# Substitutions in a minibinder directed against PurS

The target was the bacterial phosphoribosylformylglycinamidine synthase subunit PurS.

Target sequence: MMKKYRADIVVTLKNGVRDPQGAAIDTVLKRTGMEESAEVHVGKYFNLVISGENEESAKQKLDKICEDVLSNPILESYKVERFTEV

Starting binder sequence: MLKYKVYLREAGGKLFIVVDVYEEDEEEPISSFFVYPNKPLSAKDKEDVKLAKRIAELLEKGLN

This is the structural model for those sequences.
Amino acid sequence: MMKKYRADIVVTLKNGVRDPQGAAIDTVLKRTGMEESAEVHVGKYFNLVISGENEESAKQKLDKICEDVLSNPILESYKVERFTEV
Amino acid sequence: MLKYKVYLREAGGKLFIVVDVYEEDEEEPISSFFVYPNKPLSAKDKEDVKLAKRIAELLEKGLN
């Protein structure tokens, strides 16, 4: 019997990794009226549904997708912010 | 050609600025990313909320 789970995943850069997209966003903020640099970074957010026989097997699949597809584990970390049966 | 919608999201007590990207006339975003300051913004800190809202406002204005 397969169950479905909805997951929210946040992917952020590891400490010290250069973030050219964040720098570009900072430039936009300054040009638009931000007086000081916010020193922002860009992350990725995913909302997806995954199937598994149980929560543990679905979570194992999710972790593999996060590591192999959704993030670059050399440069990025991921965190599962929600994981609930639907 | 591209349109951006910018809004706040809370995760784990921290605030993030989410950007949804649309092609013109599309109802569903084609891409989504979020922006977060190097120093985390607490959802319960009134000054942090104020800063997050300011960032979101300026970013939406600057992208569109």
């Amino acid at each position: 019997m397969m169950k479905k789970y909805r997951a929210d995943i946040v992917v952020t850069l590891k400490n010290g990794v250069r973030d050219p997209q964040g720098a570009a966003i900072d430039t936009v903020l300054k040009r638009t009226g931000m007086e000081e640099s916010a020193e922002v970074h860009v992350g990725k957010y995913f909302n997806l549904v995954i199937s598994g026989e149980n929560e543990e097997s679905a979570k194992q699949k999710l972790d593999k997708i996060c590591e192999d597809v959704l993030s670059n584990p050399i440069l990025e970390s991921y965190k599962v912010e929600r994981f609930t049966e639907v | 050609m591209l349109k951006y919608k910018v809004y706040l999201r809370e995760a784990g007590g921290k605030l993030f600025i989410v950007v949804d990207v649309y092609e013109e006339d599309e109802e569903e975003p084609i891409s989504s990313f979020f922006v977060y300051p190097n120093k985390p913004l607490s959802a319960k800190d009134k000054e942090d909320v104020k800063l997050a809202k300011r960032i979101a406002e300026l970013l939406e204005k600057g992208l569109n």

All structures and effects on binding described here came from calculation, not from experiment.

## 1. Y36N/K61Y

In the starting design, the first template, binder Tyr36 on strand 3 lay against target Thr12, His41 and Val42, hydrogen-bonded to the Leu13 backbone and paired its main chain with His41. Lys61, on the binder's helix, touched target Thr32. Replacing both reduced predicted binding. The mutant could not be docked reliably; loss of the well-connected tyrosine was a plausible cause, but the two effects were not separated.

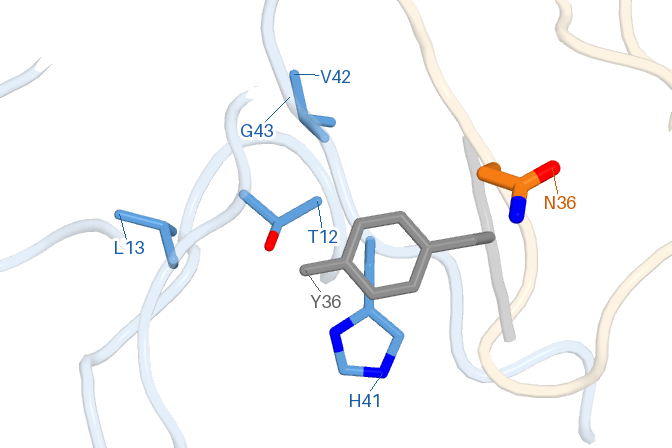
Y36N with target Thr12, Leu13, His41, Val42 and Gly43, showing the old side chain in gray, the new in orange and target residues in blue. These views use one predicted model apiece and draw its polar contacts as dashes; a bond that most other predictions lack is treated as absent in the text.

## 2. L59E

Leu59 of the binder's helix rested on Ile25 and Leu29 of a target helix. Glutamate was disfavored by the calculation. No dependable binding geometry emerged, probably because burying a carboxylate against aliphatic side chains strips it of water without supplying a polar partner.

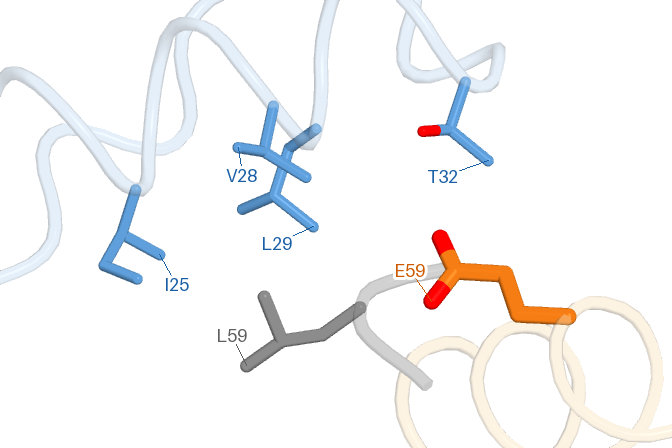
L59E, overlaid on the template's pose, with target Ile25, Val28, Leu29 and Thr32.

## 3. L63T

Binder Leu63, at the end of the helix, only grazed target Val28. The threonine mutant was inferior by the score, and its placement was uncertain. So marginal a contact hardly explained the result, although threonine's lower helix propensity may have contributed.

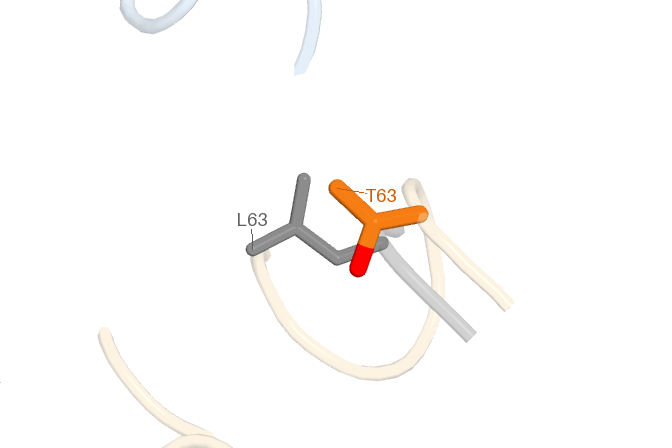
L63T, with no target residue near enough to be drawn.

## 4. A11R

Ala11 on binder strand 1 sat against target Glu81. With arginine in its place, predicted affinity was lower. No trustworthy complex was obtained; the long side chain may have lacked room, despite having a charge complementary to the glutamate.

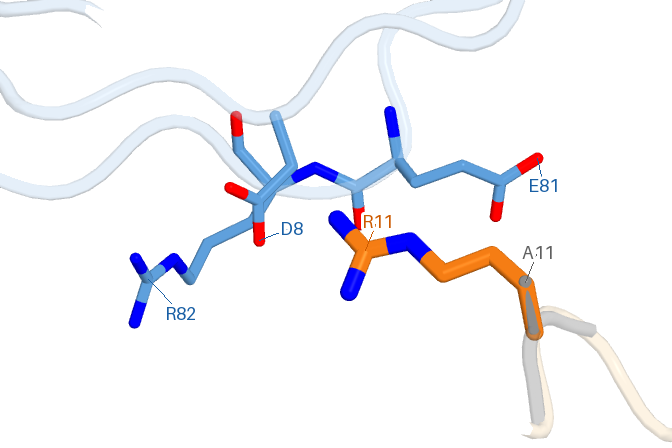
A11R, superimposed on the template's pose, with target Asp8, Glu81 and Arg82.

## 5. F34Q

Binder Phe34 on strand 3 covered target Val10, Thr12, Gly43, Lys44 and Tyr45, and formed a main-chain hydrogen bond with Gly43. Glutamine reduced predicted binding and left the binding mode unresolved. Its amide was presumably too polar for the surface around target Val10 and Tyr45.

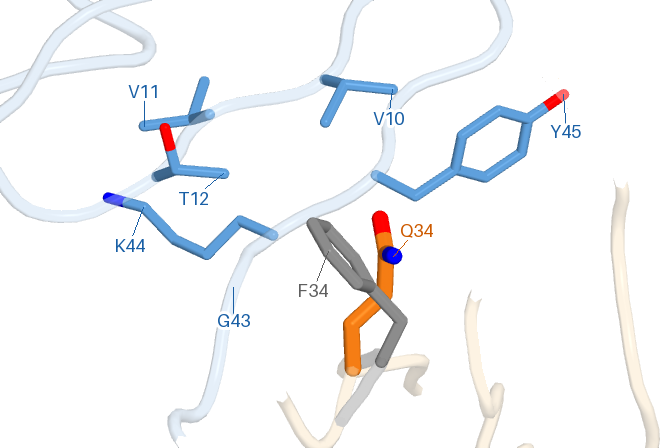
F34Q, placed in the template's pose, with target Val10, Thr12, Gly43, Lys44 and Tyr45.

## 6. V18L/F33Y

Binder Val18 on strand 2 had no persistent contact with the target, while Phe33 on strand 3 touched target Val42. The double mutant was favored by the calculation and replaced the starting design as the template. Leu18 reached target Tyr45, and Tyr33 kept the Val42 contact.

Elsewhere, target Glu81 gained a main-chain hydrogen bond with binder Gly12 and a salt bridge with binder Lys14, which also approached the like-charged target Lys79. Binder Asn38 lost its main-chain bond to target Glu39. Leucine's longer reach, the added hydroxyl or both could have been responsible for the improvement.

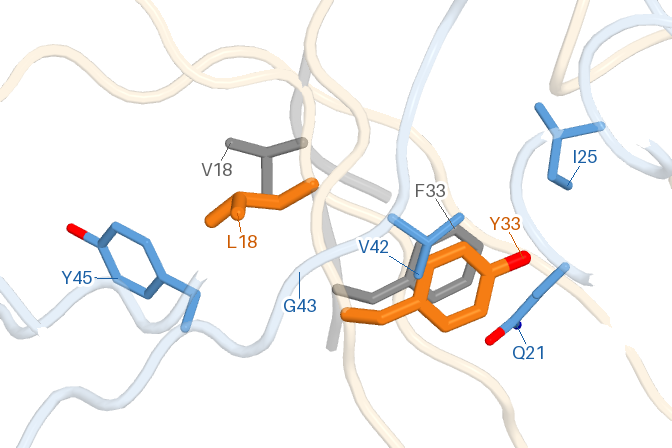
V18L/F33Y with target Gln21, Ile25, Val42, Gly43 and Tyr45.

## 7. R9E

In the new template, binder Arg9 on strand 1 formed a salt bridge with target Asp8 and leaned on Tyr45. Reversing its charge greatly reduced predicted binding. The mutant had no reliable placement, consistent with an attraction to Asp8 having turned into repulsion.

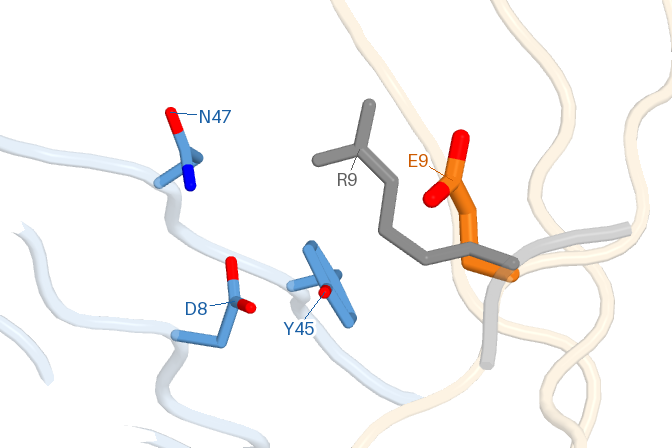
R9E, overlaid on the template's pose, with target Asp8, Tyr45 and Asn47.

## 8. Y33I

Binder Tyr33 lay against target Val42. Isoleucine was strongly disfavored by the calculation, and no new contacts could be assigned. Hydrophobicity alone seemed insufficient here, since the shorter, branched side chain offered neither the reach of the ring nor its hydroxyl.

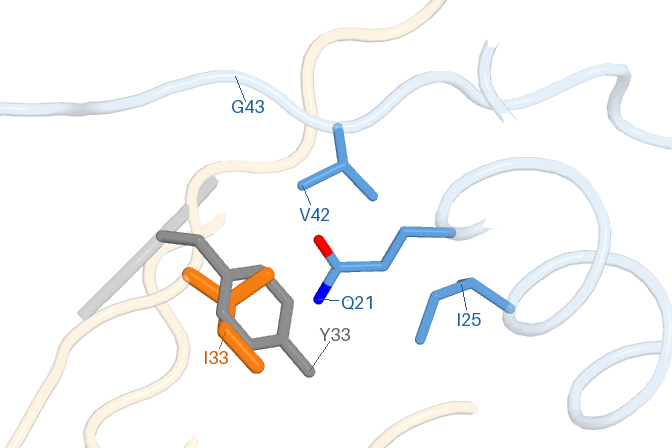
Y33I, superimposed on the template's pose, with target Gln21, Ile25, Val42 and Gly43.

## 9. K14Y

Lys14 on binder strand 2 lay along target Glu81 and formed a salt bridge with it, close to target Lys79. Predicted affinity was much lower with tyrosine, and the complex was poorly defined. The ion pair was probably worth more than any relief from repulsion between the lysines.

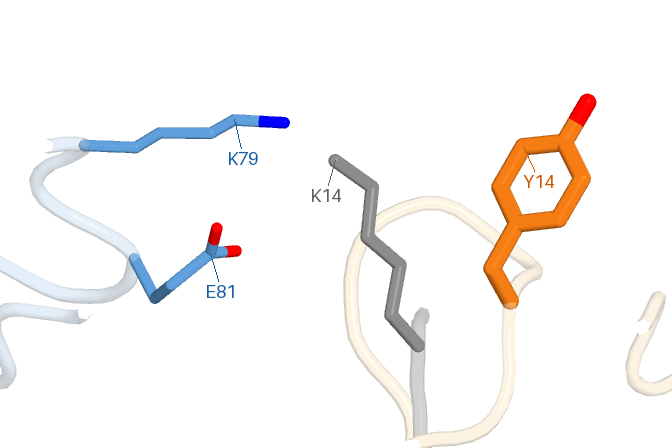
K14Y with target Lys79 and Glu81.

## 10. F16I

Binder Phe16, also on strand 2, contacted target Val10, Tyr45 and Glu81. The isoleucine mutant was inferior by the score and could not be positioned with confidence. A broad, flat ring may have spanned these residues better than a compact aliphatic group.

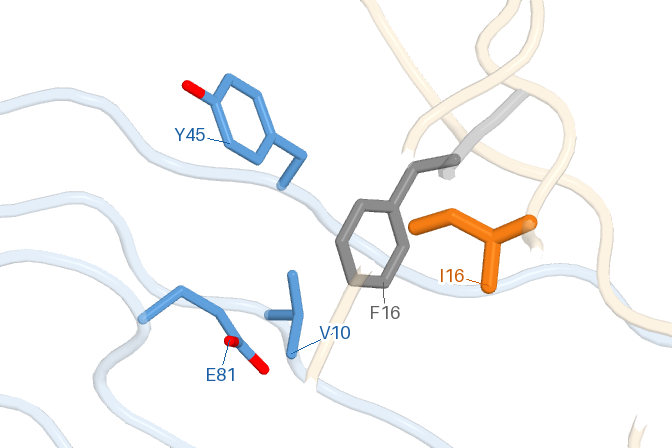
F16I with target Val10, Tyr45 and Glu81.

## 11. D45N

Asp45 lay in a binder loop and made no lasting contact with the target. Asparagine improved predicted binding, and the substitution was carried into the template. Asn45 likewise stayed off the interface, although binder Tyr33 now also touched target Ile25, and binder Arg54 lost a hydrogen bond to the backbone of target Gly33. No direct contact explained the gain, which may have been an indirect effect of removing a negative charge.

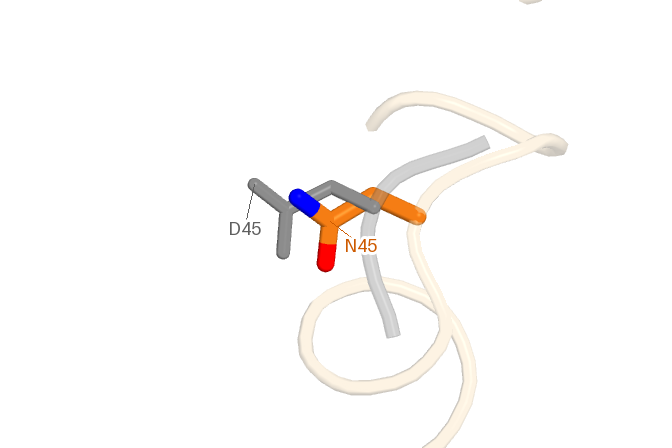
D45N, with no target residue within drawing distance.

## 12. Y33F

This substitution removed only the hydroxyl of binder Tyr33, which rested on target Ile25 and Val42. Predicted affinity was much lower. Phenylalanine kept both contacts, but binder Arg9 lost its hold on target Asp8 and Tyr45, and binder Glu10 its backbone hydrogen bond to target Arg82. Binder Tyr36 gained a bond to the target Leu13 backbone, and binder Asn38 settled against target His41.

The hydroxyl therefore mattered in this template, although no hydrogen-bond partner was identified for it. It may have helped to set the binder's overall seating.

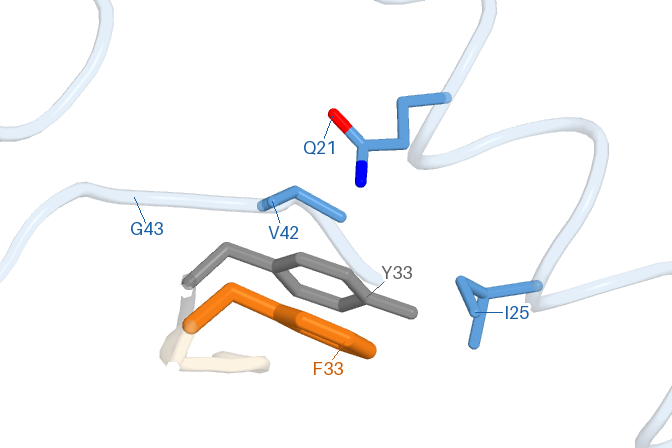
Y33F with target Gln21, Ile25, Val42 and Gly43.

## 13. N38Y

Asn38, in the binder loop after strand 3, hydrogen-bonded to target Glu39 and His41. The calculation disfavored tyrosine. The ring merely brushed target Ala38, Glu39 and His41, while binder Ala11 and Tyr36 parted from target Glu81 and Val42, respectively. The small amide apparently supplied hydrogen bonds that the bulkier phenol could not reproduce.

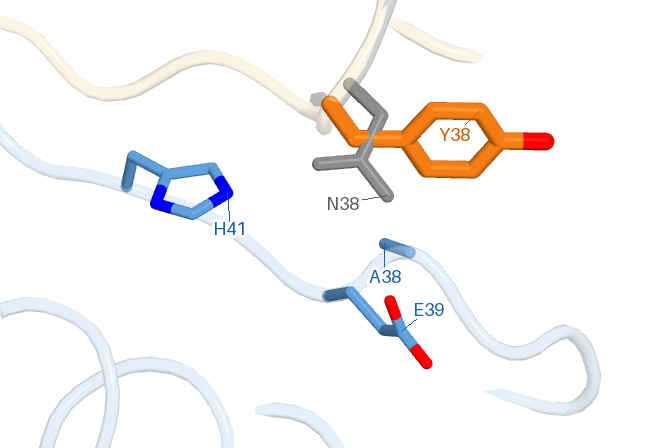
N38Y with target Ala38, Glu39 and His41.

## 14. G62I

Gly62 of the binder's helix hydrogen-bonded through its backbone to target Arg31. Isoleucine reduced predicted binding. It lay against target Val28 and Leu29 instead; binder Leu58 also reached Leu29, and binder Asn38 gained a main-chain bond to target Ala38. However, target Ile25 lost contact with binder Tyr33 and Val35, as did target Leu29 with binder Ile55. The added bulk seemed to make new contacts at the expense of better ones.

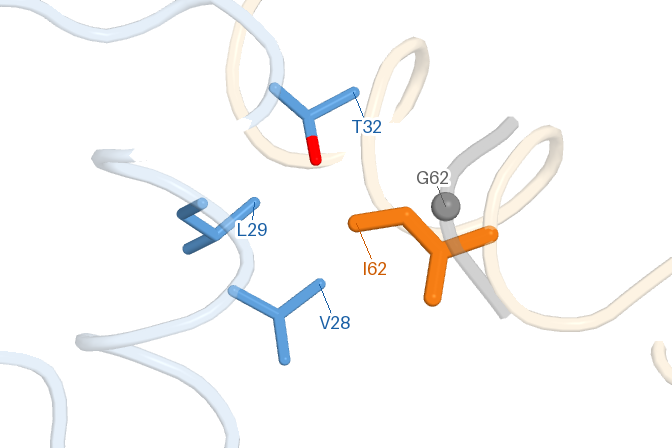
G62I with target Val28, Leu29 and Thr32.

## 15. V35A

Binder Val35 on strand 3 nestled against target Ile25 and Val40. The alanine mutant was far inferior by the score and yielded no credible docking arrangement. Removing two methyl groups probably left a hydrophobic gap where the target's helix met its sheet.

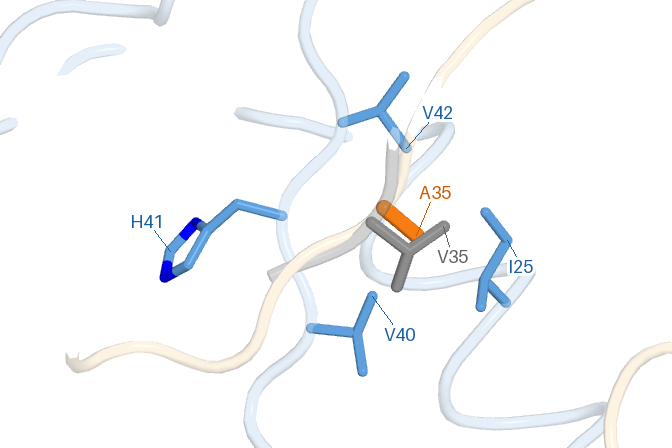
V35A with target Ile25, Val40, His41 and Val42.

## 16. Y36K

Binder Tyr36 covered target Thr12, His41 and Val42, with a main-chain bond to His41. Lysine sharply reduced predicted binding. Only the main-chain bond survived at this position. The binder also lost the Arg9 salt bridge to target Asp8, the Glu10 backbone bond to target Arg82 and the Phe16 contact with target Tyr45. A flexible, charged chain appeared unable to replace the ring as an anchor.

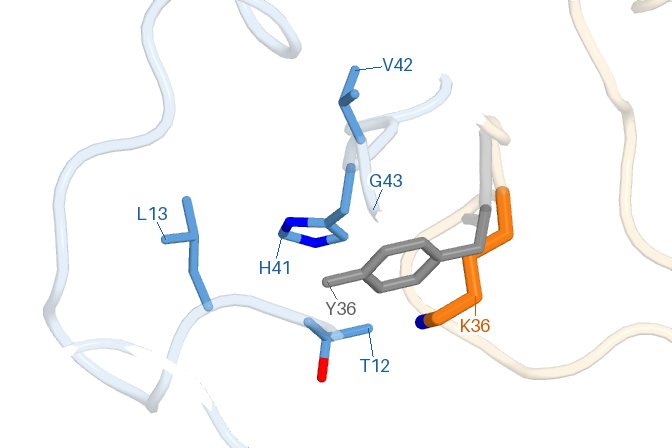
Y36K with target Thr12, Leu13, His41, Val42 and Gly43.

## 17. F34M

Binder Phe34 still occupied the patch formed by target Val10, Thr12, Gly43, Lys44 and Tyr45. With methionine, predicted affinity was much higher, and this mutant became the template. Binder Met34 gave up Thr12 but retained the other contacts, including the main-chain bond to Gly43. Nearby, binder Tyr36 gained contact with target Gly43 and a hydrogen bond to the Leu13 backbone.

Given the result with glutamine, the site seemed to require a nonpolar side chain, with flexible methionine perhaps letting the neighboring tyrosine settle more closely than a rigid ring had.

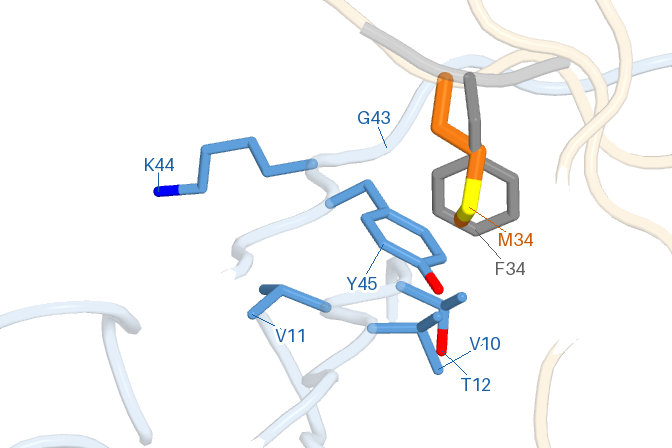
F34M with target Val10, Thr12, Gly43, Lys44 and Tyr45.

## 18. F16A/Y36E

Binder Phe16 touched target Val10, Tyr45 and Glu81. Binder Tyr36 lay on target Thr12, His41, Val42 and Gly43, with hydrogen bonds to the backbones of Leu13 and His41. The double substitution was strongly disfavored by the calculation and was not retained. No reliable complex was found. Losing both rings probably removed much of the packing, in line with F16I and Y36K, but the share of each was unknown.

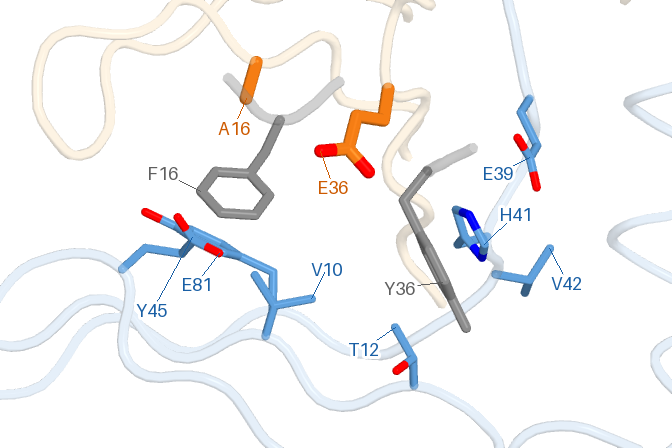
F16A/Y36E with target Val10, Thr12, His41, Val42, Tyr45 and Glu81.

## The resulting design and the target's preferences

The best design, V18L/F33Y/F34M/D45N, had much higher predicted affinity than the starting binder and a confidently modelled interface.

Final binder sequence: MLKYKVYLREAGGKLFILVDVYEEDEEEPISSYMVYPNKPLSAKNKEDVKLAKRIAELLEKGLN

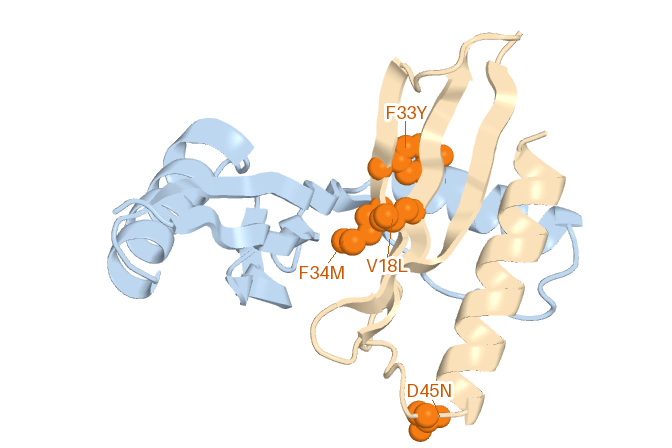
The whole final complex, with the target in pale blue, the binder in pale orange and side chains that differ from the start as orange spheres.

The predictions favored a binder whose strand 3 paired with the target backbone at His41 and Gly43. Along that strand, they preferred tyrosine to phenylalanine or isoleucine at position 33, methionine to phenylalanine or glutamine at 34, valine to alanine at 35, and tyrosine at 36. A small hydrogen-bonding amide suited loop position 38.

On one flank, the favored design set Phe16 and Leu18 against target Tyr45, although Leu18 was never tested alone, and placed positive charges at 9 and 14 opposite target Asp8 and Glu81. On the other, binder Ile55, Leu58 and Leu59 presented a nonpolar face to the target's helix and adjoining loop. At the binder's periphery, leucine was preferred to threonine at 63, and asparagine to aspartate at 45.

The calculations disfavored charged or polar replacements at the binder's hydrophobic contacts, loss of either salt bridge, removal of the rings at 16 and 36 or the hydroxyl at 33, and added bulk at 11, 38 or 62.